Nanobody replacements against an archaeal acylphosphatase

Target, an acylphosphatase from Archaea: MPAVKITVHGIVQGVGYRALVAEIAKQFGIKGYIENMPDGSVEILAIGKKSKIEEFLKLINVDTKHGPQVHKIDSHAEEETDSYDTFEIS

Starting nanobody: QVQLVETGGGLVQAGGSLRLSCAASGSTFSIVIMGWFRQAPGKEREFVATIYINRGSTYYADSVKGRFTISRDNGKNMVYLQMHSLKPEDTAIYYCAALTLDPSNPDRAYLYWGQGTQVTVSS

This is the structural model for those sequences.
């Protein structure tokens, strides 16, 4: 399965962002994980069909008045994998 | 809970226009994103367009850019998809979706779907 590593910068920790992303991933068949990083960013491994990952990337760019605010998303392709059966919040 | 009702589907000639509407009810204050997806027979559901409710930012699938416009009402309980230059390939059931974030429990997010409205574009 195609895999993409994503780093999300912004006001994204402690504001419900991981739950929001996990619900999107569930609905689009995206496997992998989402994890808060020590520098305040969020790391995502997204495993799925290329077209579904492209849709996923558009949807996780969230900006709310009182919750998550994404400032920047960086991504790069990873080696293909089937290592995950679900999408995990770490 | 959020309920979504789509209207505005129908039969249209290629090159024509339609406007889809999605009315949201229930706990609508928790909605952060609304959007449109579509599913043609024998295909997977695909993304069409999304709008961020408070900011108003919009995103489109490449296949509809320049032809479709997503917008919202002032109360942010109605979302529209204006479709122009329709092609037979746009034939599908169009679904409204809303993504919510629970303000009392920020570890919980939910995606709600409408029942869908059929759009048929004849050549």
């Amino acid at each position: 399965m195609p895999a993409v590593k994503i780093t999300v910068h912004g006001i994204v920790q402690g504001v419900g962002y991981r739950a929001l992303v996990a619900e999107i991933a569930k609905q689009f068949g995206i496997k992998g994980y989402i994890e808060n990083m020590p520098d305040g960013s969020v790391e995502i491994l997204a495993i799925g069909k290329k077209s579904k990952i492209e849709e996923f990337l558009k949807l996780i760019n969230v900006d709310t008045k009182h919750g998550p605010q994404v400032h920047k998303i960086d991504s790069h392709a990873e080696e293909e994998t089937d290592s995950y059966d679900t999408f995990e919040i770490s | 809970q959020v309920q979504l009702v789509e209207t505005g589907g129908g039969l249209v000639q290629a090159g024509g226009s339609l406007r889809l509407s999605c009315a949201a009810s229930g706990s609508t204050f928790s909605i952060v994103i609304m959007g449109w997806f579509r599913q043609a027979p024998g295909k997977e559901r695909e993304f069409v367009a999304t709008i961020y409710i408070n900011r108003g930012s919009t995103y489109y699938a490449d296949s509809v850019k320049g032809r479709f416009t997503i917008s919202r009402d002032n109360g942010k309980n109605m979302v529209y998809l204006q479709m122009h230059s329709l092609k037979p390939e746009d034939t599908a059931i169009y679904y409204c979706a809303a993504l919510t974030l629970d303000p009392s429990n920020p570890d919980r997010a939910y995606l709600y779907w409408g029942q869908g409205t059929q759009v048929t574009v004849s050549s």

All structures and binding effects here were computed, and they would need confirming by experiment.

1. The first candidate changed binder isoleucine 33 to valine in CDR1 and aspartate 107 to glutamate in CDR3 (numbering is sequential along each chain). The starting design, the incumbent, had no reliable pose from which to read contacts. Scored against the target, the pair gave no change in predicted affinity and was dropped. Val33 found no lasting contact, and Glu107 only grazed target Ala19.

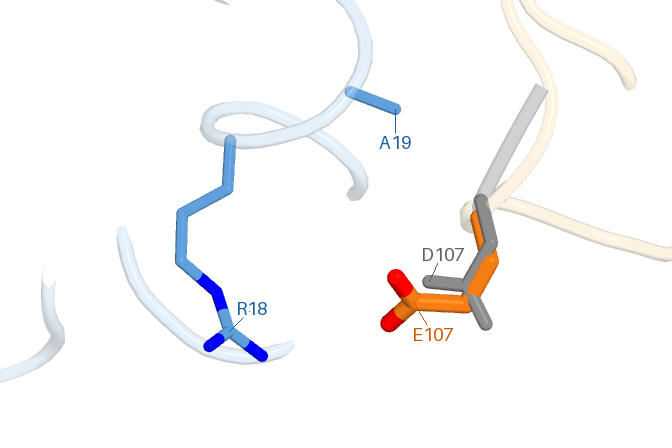
Aspartate 107 to glutamate beside target Arg18 and Ala19, with the old side chain gray, the new one orange and target residues blue. Dashes in these pictures mark polar contacts in a single prediction; the text goes by what most predictions agree on, which may be fewer bonds.

2. Binder tyrosine 52 to threonine in CDR2 was paired with leucine 111 to glutamine in CDR3, neither old residue having known contacts. The candidate's predicted affinity probably stayed level with the incumbent, which was retained. Thr52 held no steady contact, and Gln111 merely brushed target Glu23 and Gln27.

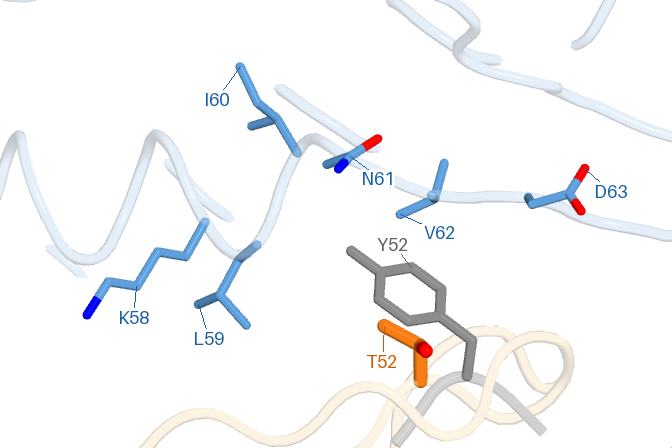
Tyrosine 52 to threonine, with target Lys58 through Asp63.

3. Binder threonine 100 to valine altered a CDR3 residue whose contacts were likewise unknown. Against the target, this made for an essentially unchanged binder in the prediction, and it was not kept. Val100 did not engage the target consistently, which may be why exchanging a hydroxyl for a methyl mattered little.

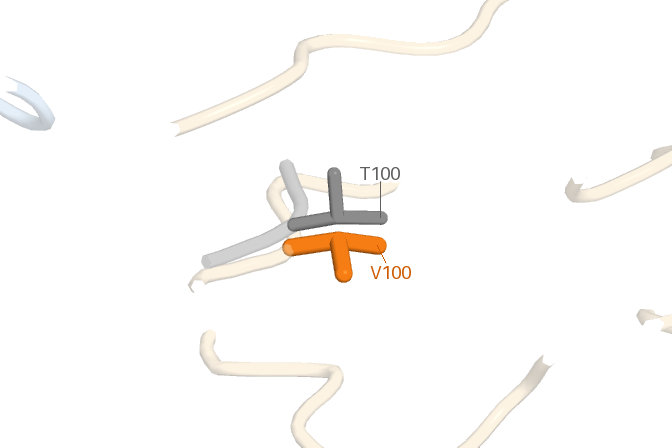
Threonine 100 to valine, with no target residue near enough to draw.

4. Binder leucine 99 to lysine put a charge in CDR3, where the leucine had no established partner. The candidate showed a predicted loss in affinity and was rejected. Its pose was also uncertain, so contacts could not explain the loss.

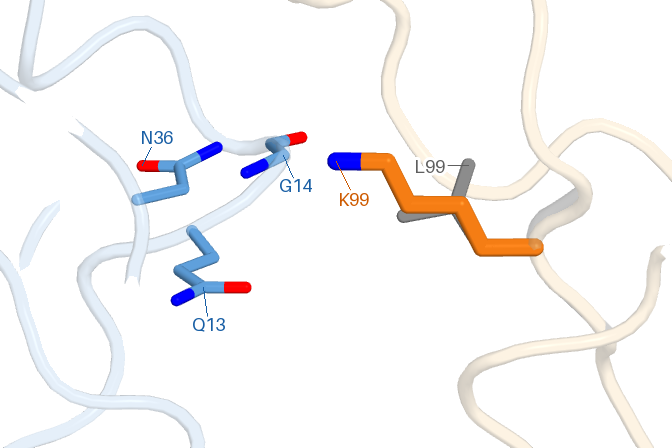
Leucine 99 to lysine near target Gln13, Gly14 and Asn36, with the old binder laid onto the new pose.

5. Binder leucine 99 to asparagine came with alanine 109 to histidine, both at CDR3 positions without defined contacts. Predicted affinity probably sank below the incumbent, and both were discarded. No reliable pose emerged. Two losses involving polar residues at 99 suggested a preference for a hydrophobic side chain, although His109 could have been responsible here.

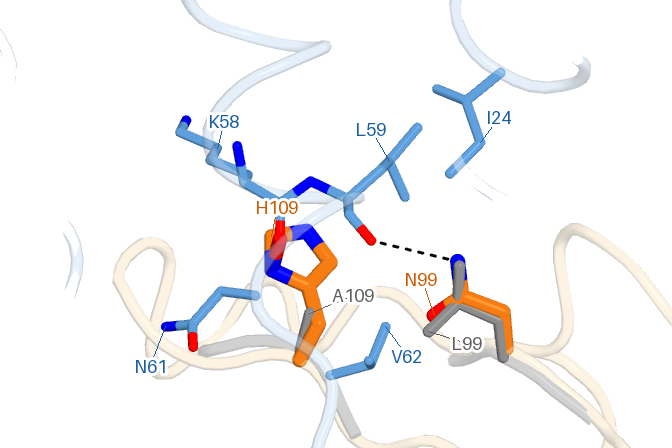
Leucine 99 to asparagine and alanine 109 to histidine near target Ile24, Lys58, Leu59, Asn61 and Val62, with the old binder laid onto the new pose.

6. Binder aspartate 107 to asparagine removed a CDR3 charge that had no known partner. The replacement made for neither a better nor a worse predicted binder, and the incumbent stood. The pose remained unresolved, with no sign that this charge mattered.

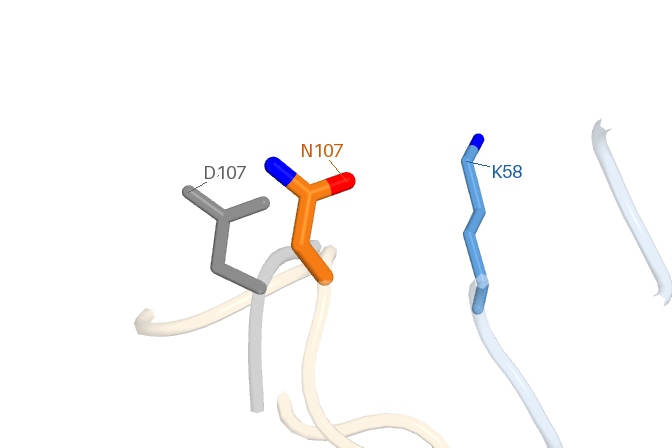
Aspartate 107 to asparagine near target Lys58, with the old binder laid onto the new pose.

7. Binder tyrosine 52 to asparagine replaced a CDR2 ring, still without assigned contacts, with a short amide. Scored against the target, it gave a predicted gain in affinity and became the incumbent. Asn52 hydrogen-bonded to the backbone of target Asn61 and Asp63 and packed against Asp63. A compact amide can both donate and accept hydrogen bonds, which probably suited the exposed backbone where this target loop runs into a strand.

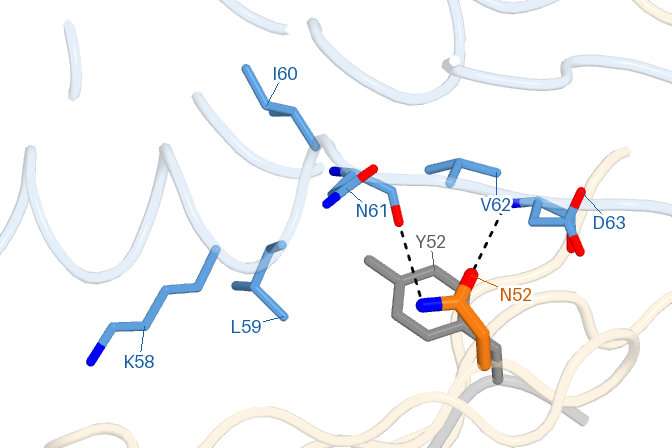
Tyrosine 52 to asparagine, with target Lys58 through Asp63.

8. Binder arginine 55 to asparagine altered a CDR2 residue that lay against target Asp63 and formed a salt bridge with it. The candidate's predicted affinity probably fell far below the incumbent, so Arg55 stayed. The complex no longer had a dependable pose, suggesting that the charge pair had helped anchor the loop.

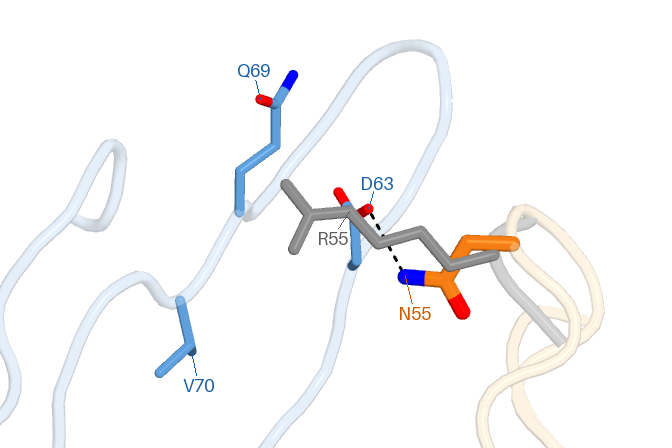
Arginine 55 to asparagine, with target Asp63, Gln69 and Val70.

9. Binder asparagine 52 to tyrosine was combined with proline 106 to glycine in CDR3. Asn52 had bonded to the backbone of target Asn61 and Asp63, while Pro106 had scarcely reached target Gly16 and Ala19. The pair made for a worse predicted binder and was dropped. Tyr52 bonded instead to the backbone of target Lys58, Leu59 and Asn61 and packed on Asn61 and Val62, while Gly106 had no steady contact. Binder Asp107 gained packing on target Gly16, but binder Phe37, Tyr59 and Tyr60 lost contacts with target Leu59, Asn61 and Lys58, respectively. The larger ring may have displaced the binder, though the glycine's share was not isolated.

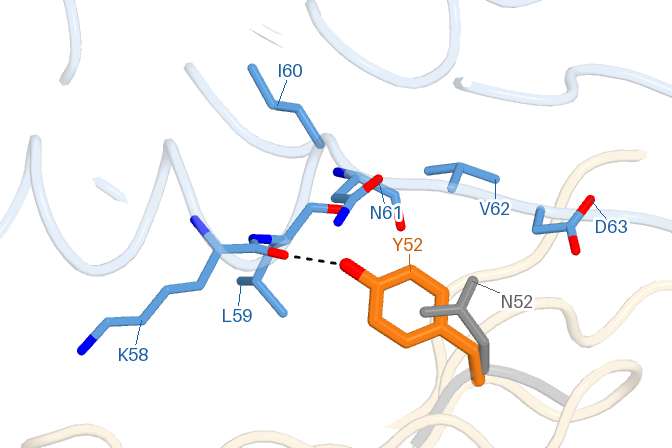
Asparagine 52 to tyrosine, with target Lys58 through Asp63.

10. Binder asparagine 54 to tyrosine enlarged a CDR2 residue that rested on target Thr64 and Lys65. The result was a large predicted gain in affinity, and this candidate became the incumbent. Tyr54 kept both contacts and added target Asp63. Its broad, flat ring probably covered this stretch more fully than the small amide had.

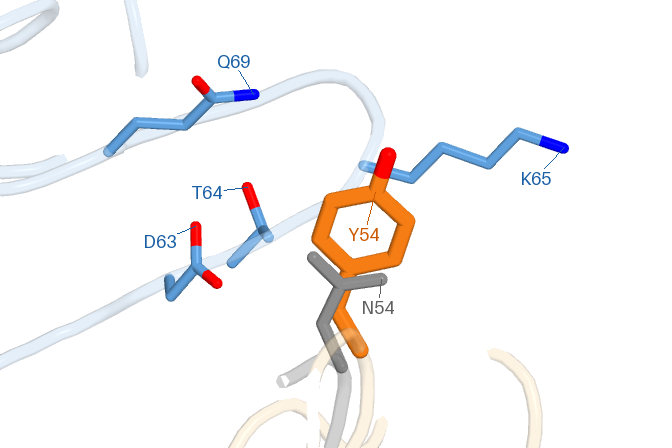
Asparagine 54 to tyrosine, with target Asp63, Thr64, Lys65 and Gln69.

11. Binder serine 57 to arginine lengthened a CDR2 residue that had no steady target contact. Predicted affinity probably remained level with the incumbent, so the replacement was not adopted. Arg57 packed on target Asp63 while binder Arg55 lost its packing there, apparently trading one contact for another.

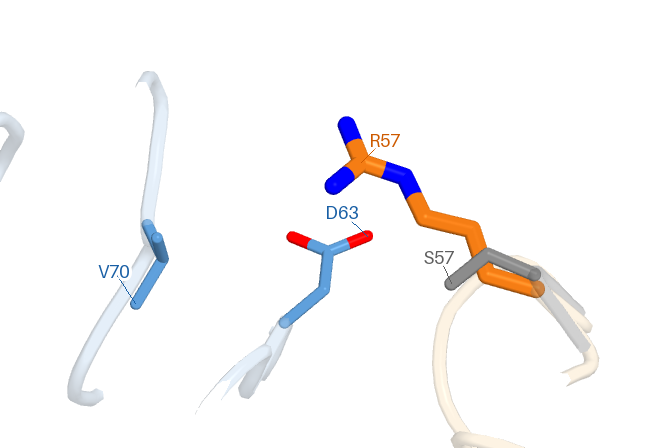
Serine 57 to arginine, with target Asp63 and Val70.

12. Binder tyrosine 54 to glycine removed the side chain spanning target Asp63, Thr64 and Lys65. This made for a far worse binder in the prediction, and Tyr54 was retained. Gly54 only grazed Asp63, and new packing of binder Leu99 on target Glu23 did not compensate. The loss supported the inference that the ring's coverage mattered.

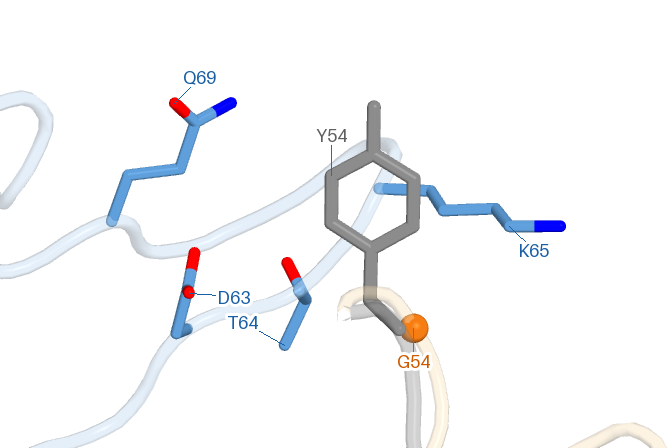
Tyrosine 54 to glycine, with target Asp63, Thr64, Lys65 and Gln69.

13. Binder serine 57 to arginine was paired with tyrosine 59 to glutamate, also in CDR2. Ser57 had lacked a steady partner, and Tyr59 had packed on target Asn61. The candidate showed a predicted gain in affinity and became the incumbent, with both replacements carried forward. Arg57 hydrogen-bonded to the backbone of target Asn61, Val62 and Val70 and to the Asn61 side chain, and packed on Asn61 and Asp63. Glu59 bonded to target Asn61 and lay against target Lys58, whose charge it complemented. Binder Glu44 gained packing on target Lys52, while binder Asn52 lost its bond to Asn61 and binder Arg55 its packing on Asp63. Since Arg57 alone had been neutral, Glu59 may have helped directly or let the arginine settle, but it was never tried alone.

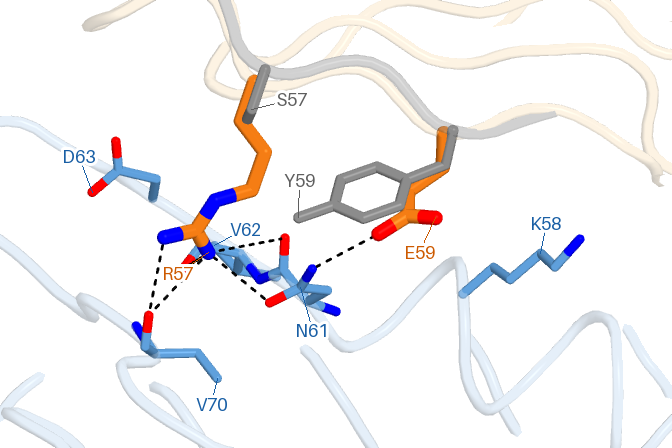
Serine 57 to arginine and tyrosine 59 to glutamate, with target Lys58, Asn61, Val62, Asp63 and Val70.

14. Binder arginine 55 to isoleucine changed the residue that formed the salt bridge with target Asp63. Predicted affinity probably dropped below the incumbent, which stood. Ile55 packed on Asp63 and binder Arg57 took over the salt bridge, but binder Ile33, Glu44 and Phe47 lost packing on target Val62, Lys52 and Leu59, respectively. The substitute bridge perhaps explained why this loss was milder than with asparagine.

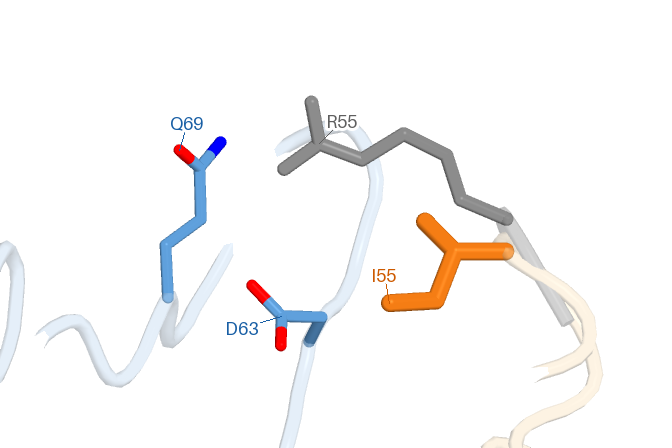
Arginine 55 to isoleucine, with target Asp63 and Gln69.

15. Binder asparagine 52 to glutamate altered a residue that packed on target Val62 and Asp63 and bonded to the Asp63 backbone. It made for a much worse predicted binder and was rejected. Glu52 kept those contacts but brought its negative charge close to Asp63, and repulsion was the likely cause. Binder Thr50 gained packing on target Leu59, while binder Phe37 lost it and binder Phe47 lost contacts with target Glu55 and Lys58.

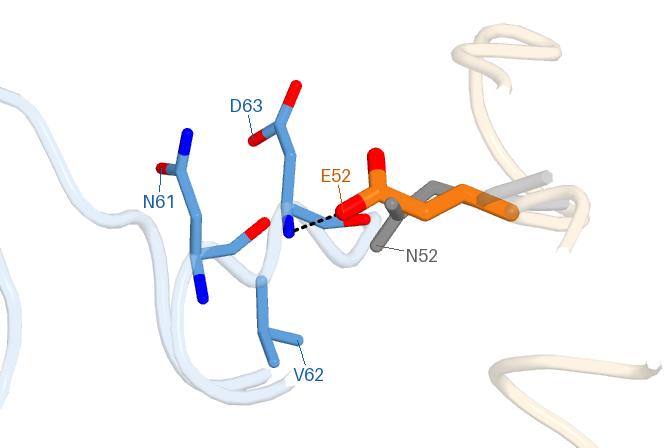
Asparagine 52 to glutamate, with target Asn61, Val62 and Asp63.

16. Binder tyrosine 54 to methionine exchanged the ring on target Asp63, Thr64 and Lys65 for a flexible chain. Scored against the target, it gave a predicted loss in affinity and was not kept. Met54 reached only Lys65. Binder Arg55 gained packing on Asp63, and binder Arg57 gained a salt bridge there but lost its bond to the target Val62 backbone. Hydrophobic bulk apparently could not substitute for the ring's breadth.

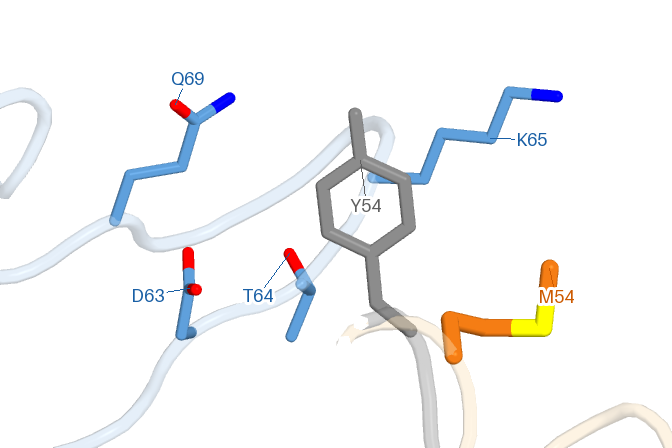
Tyrosine 54 to methionine, with target Asp63, Thr64, Lys65 and Gln69.

The best design was candidate 13, carrying Asn52, Tyr54, Arg57 and Glu59. Its interface was modelled with confidence, and it was predicted to bind far better than the start.

Final nanobody: QVQLVETGGGLVQAGGSLRLSCAASGSTFSIVIMGWFRQAPGKEREFVATINIYRGRTEYADSVKGRFTISRDNGKNMVYLQMHSLKPEDTAIYYCAALTLDPSNPDRAYLYWGQGTQVTVSS

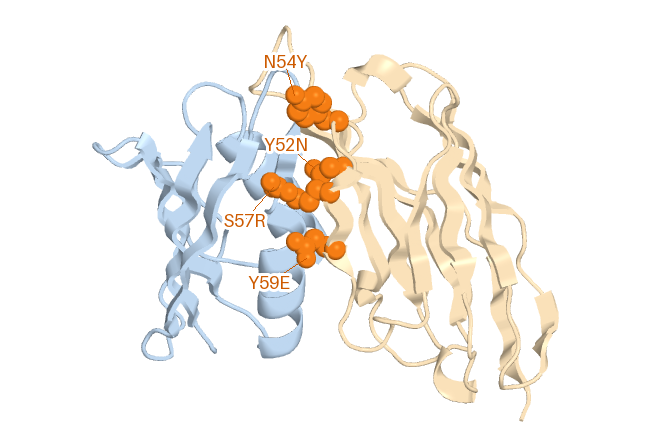
The whole final complex, with the target pale blue, the binder pale orange and side chains that differ from the start as orange spheres.

The predictions favored a CDR2 fitted to target Lys58 through Lys65. That meant a small neutral amide at binder position 52 for backbone bonding, an aromatic ring at 54 across target Asp63 to Lys65, and arginine at 55 paired with Asp63. Binder Arg57 and Glu59 were favored as a pair around target Asn61.

The modelled interface also relied on hydrophobic side chains on the target's helices, mostly untested by replacement. Binder Phe37 and Phe47 met target Leu59, binder Leu99 and Leu101 met target Leu20, and binder Leu111 and Trp113 met target Phe28. Framework charges added salt bridges, from binder Glu44 to target Lys49 and from binder Asp62 to target Lys58.

The predictions disfavored an acid at binder position 52 beside target Asp63, a small or flexible residue at 54, loss of the positive charge at 55 and, less certainly, a polar residue at 99.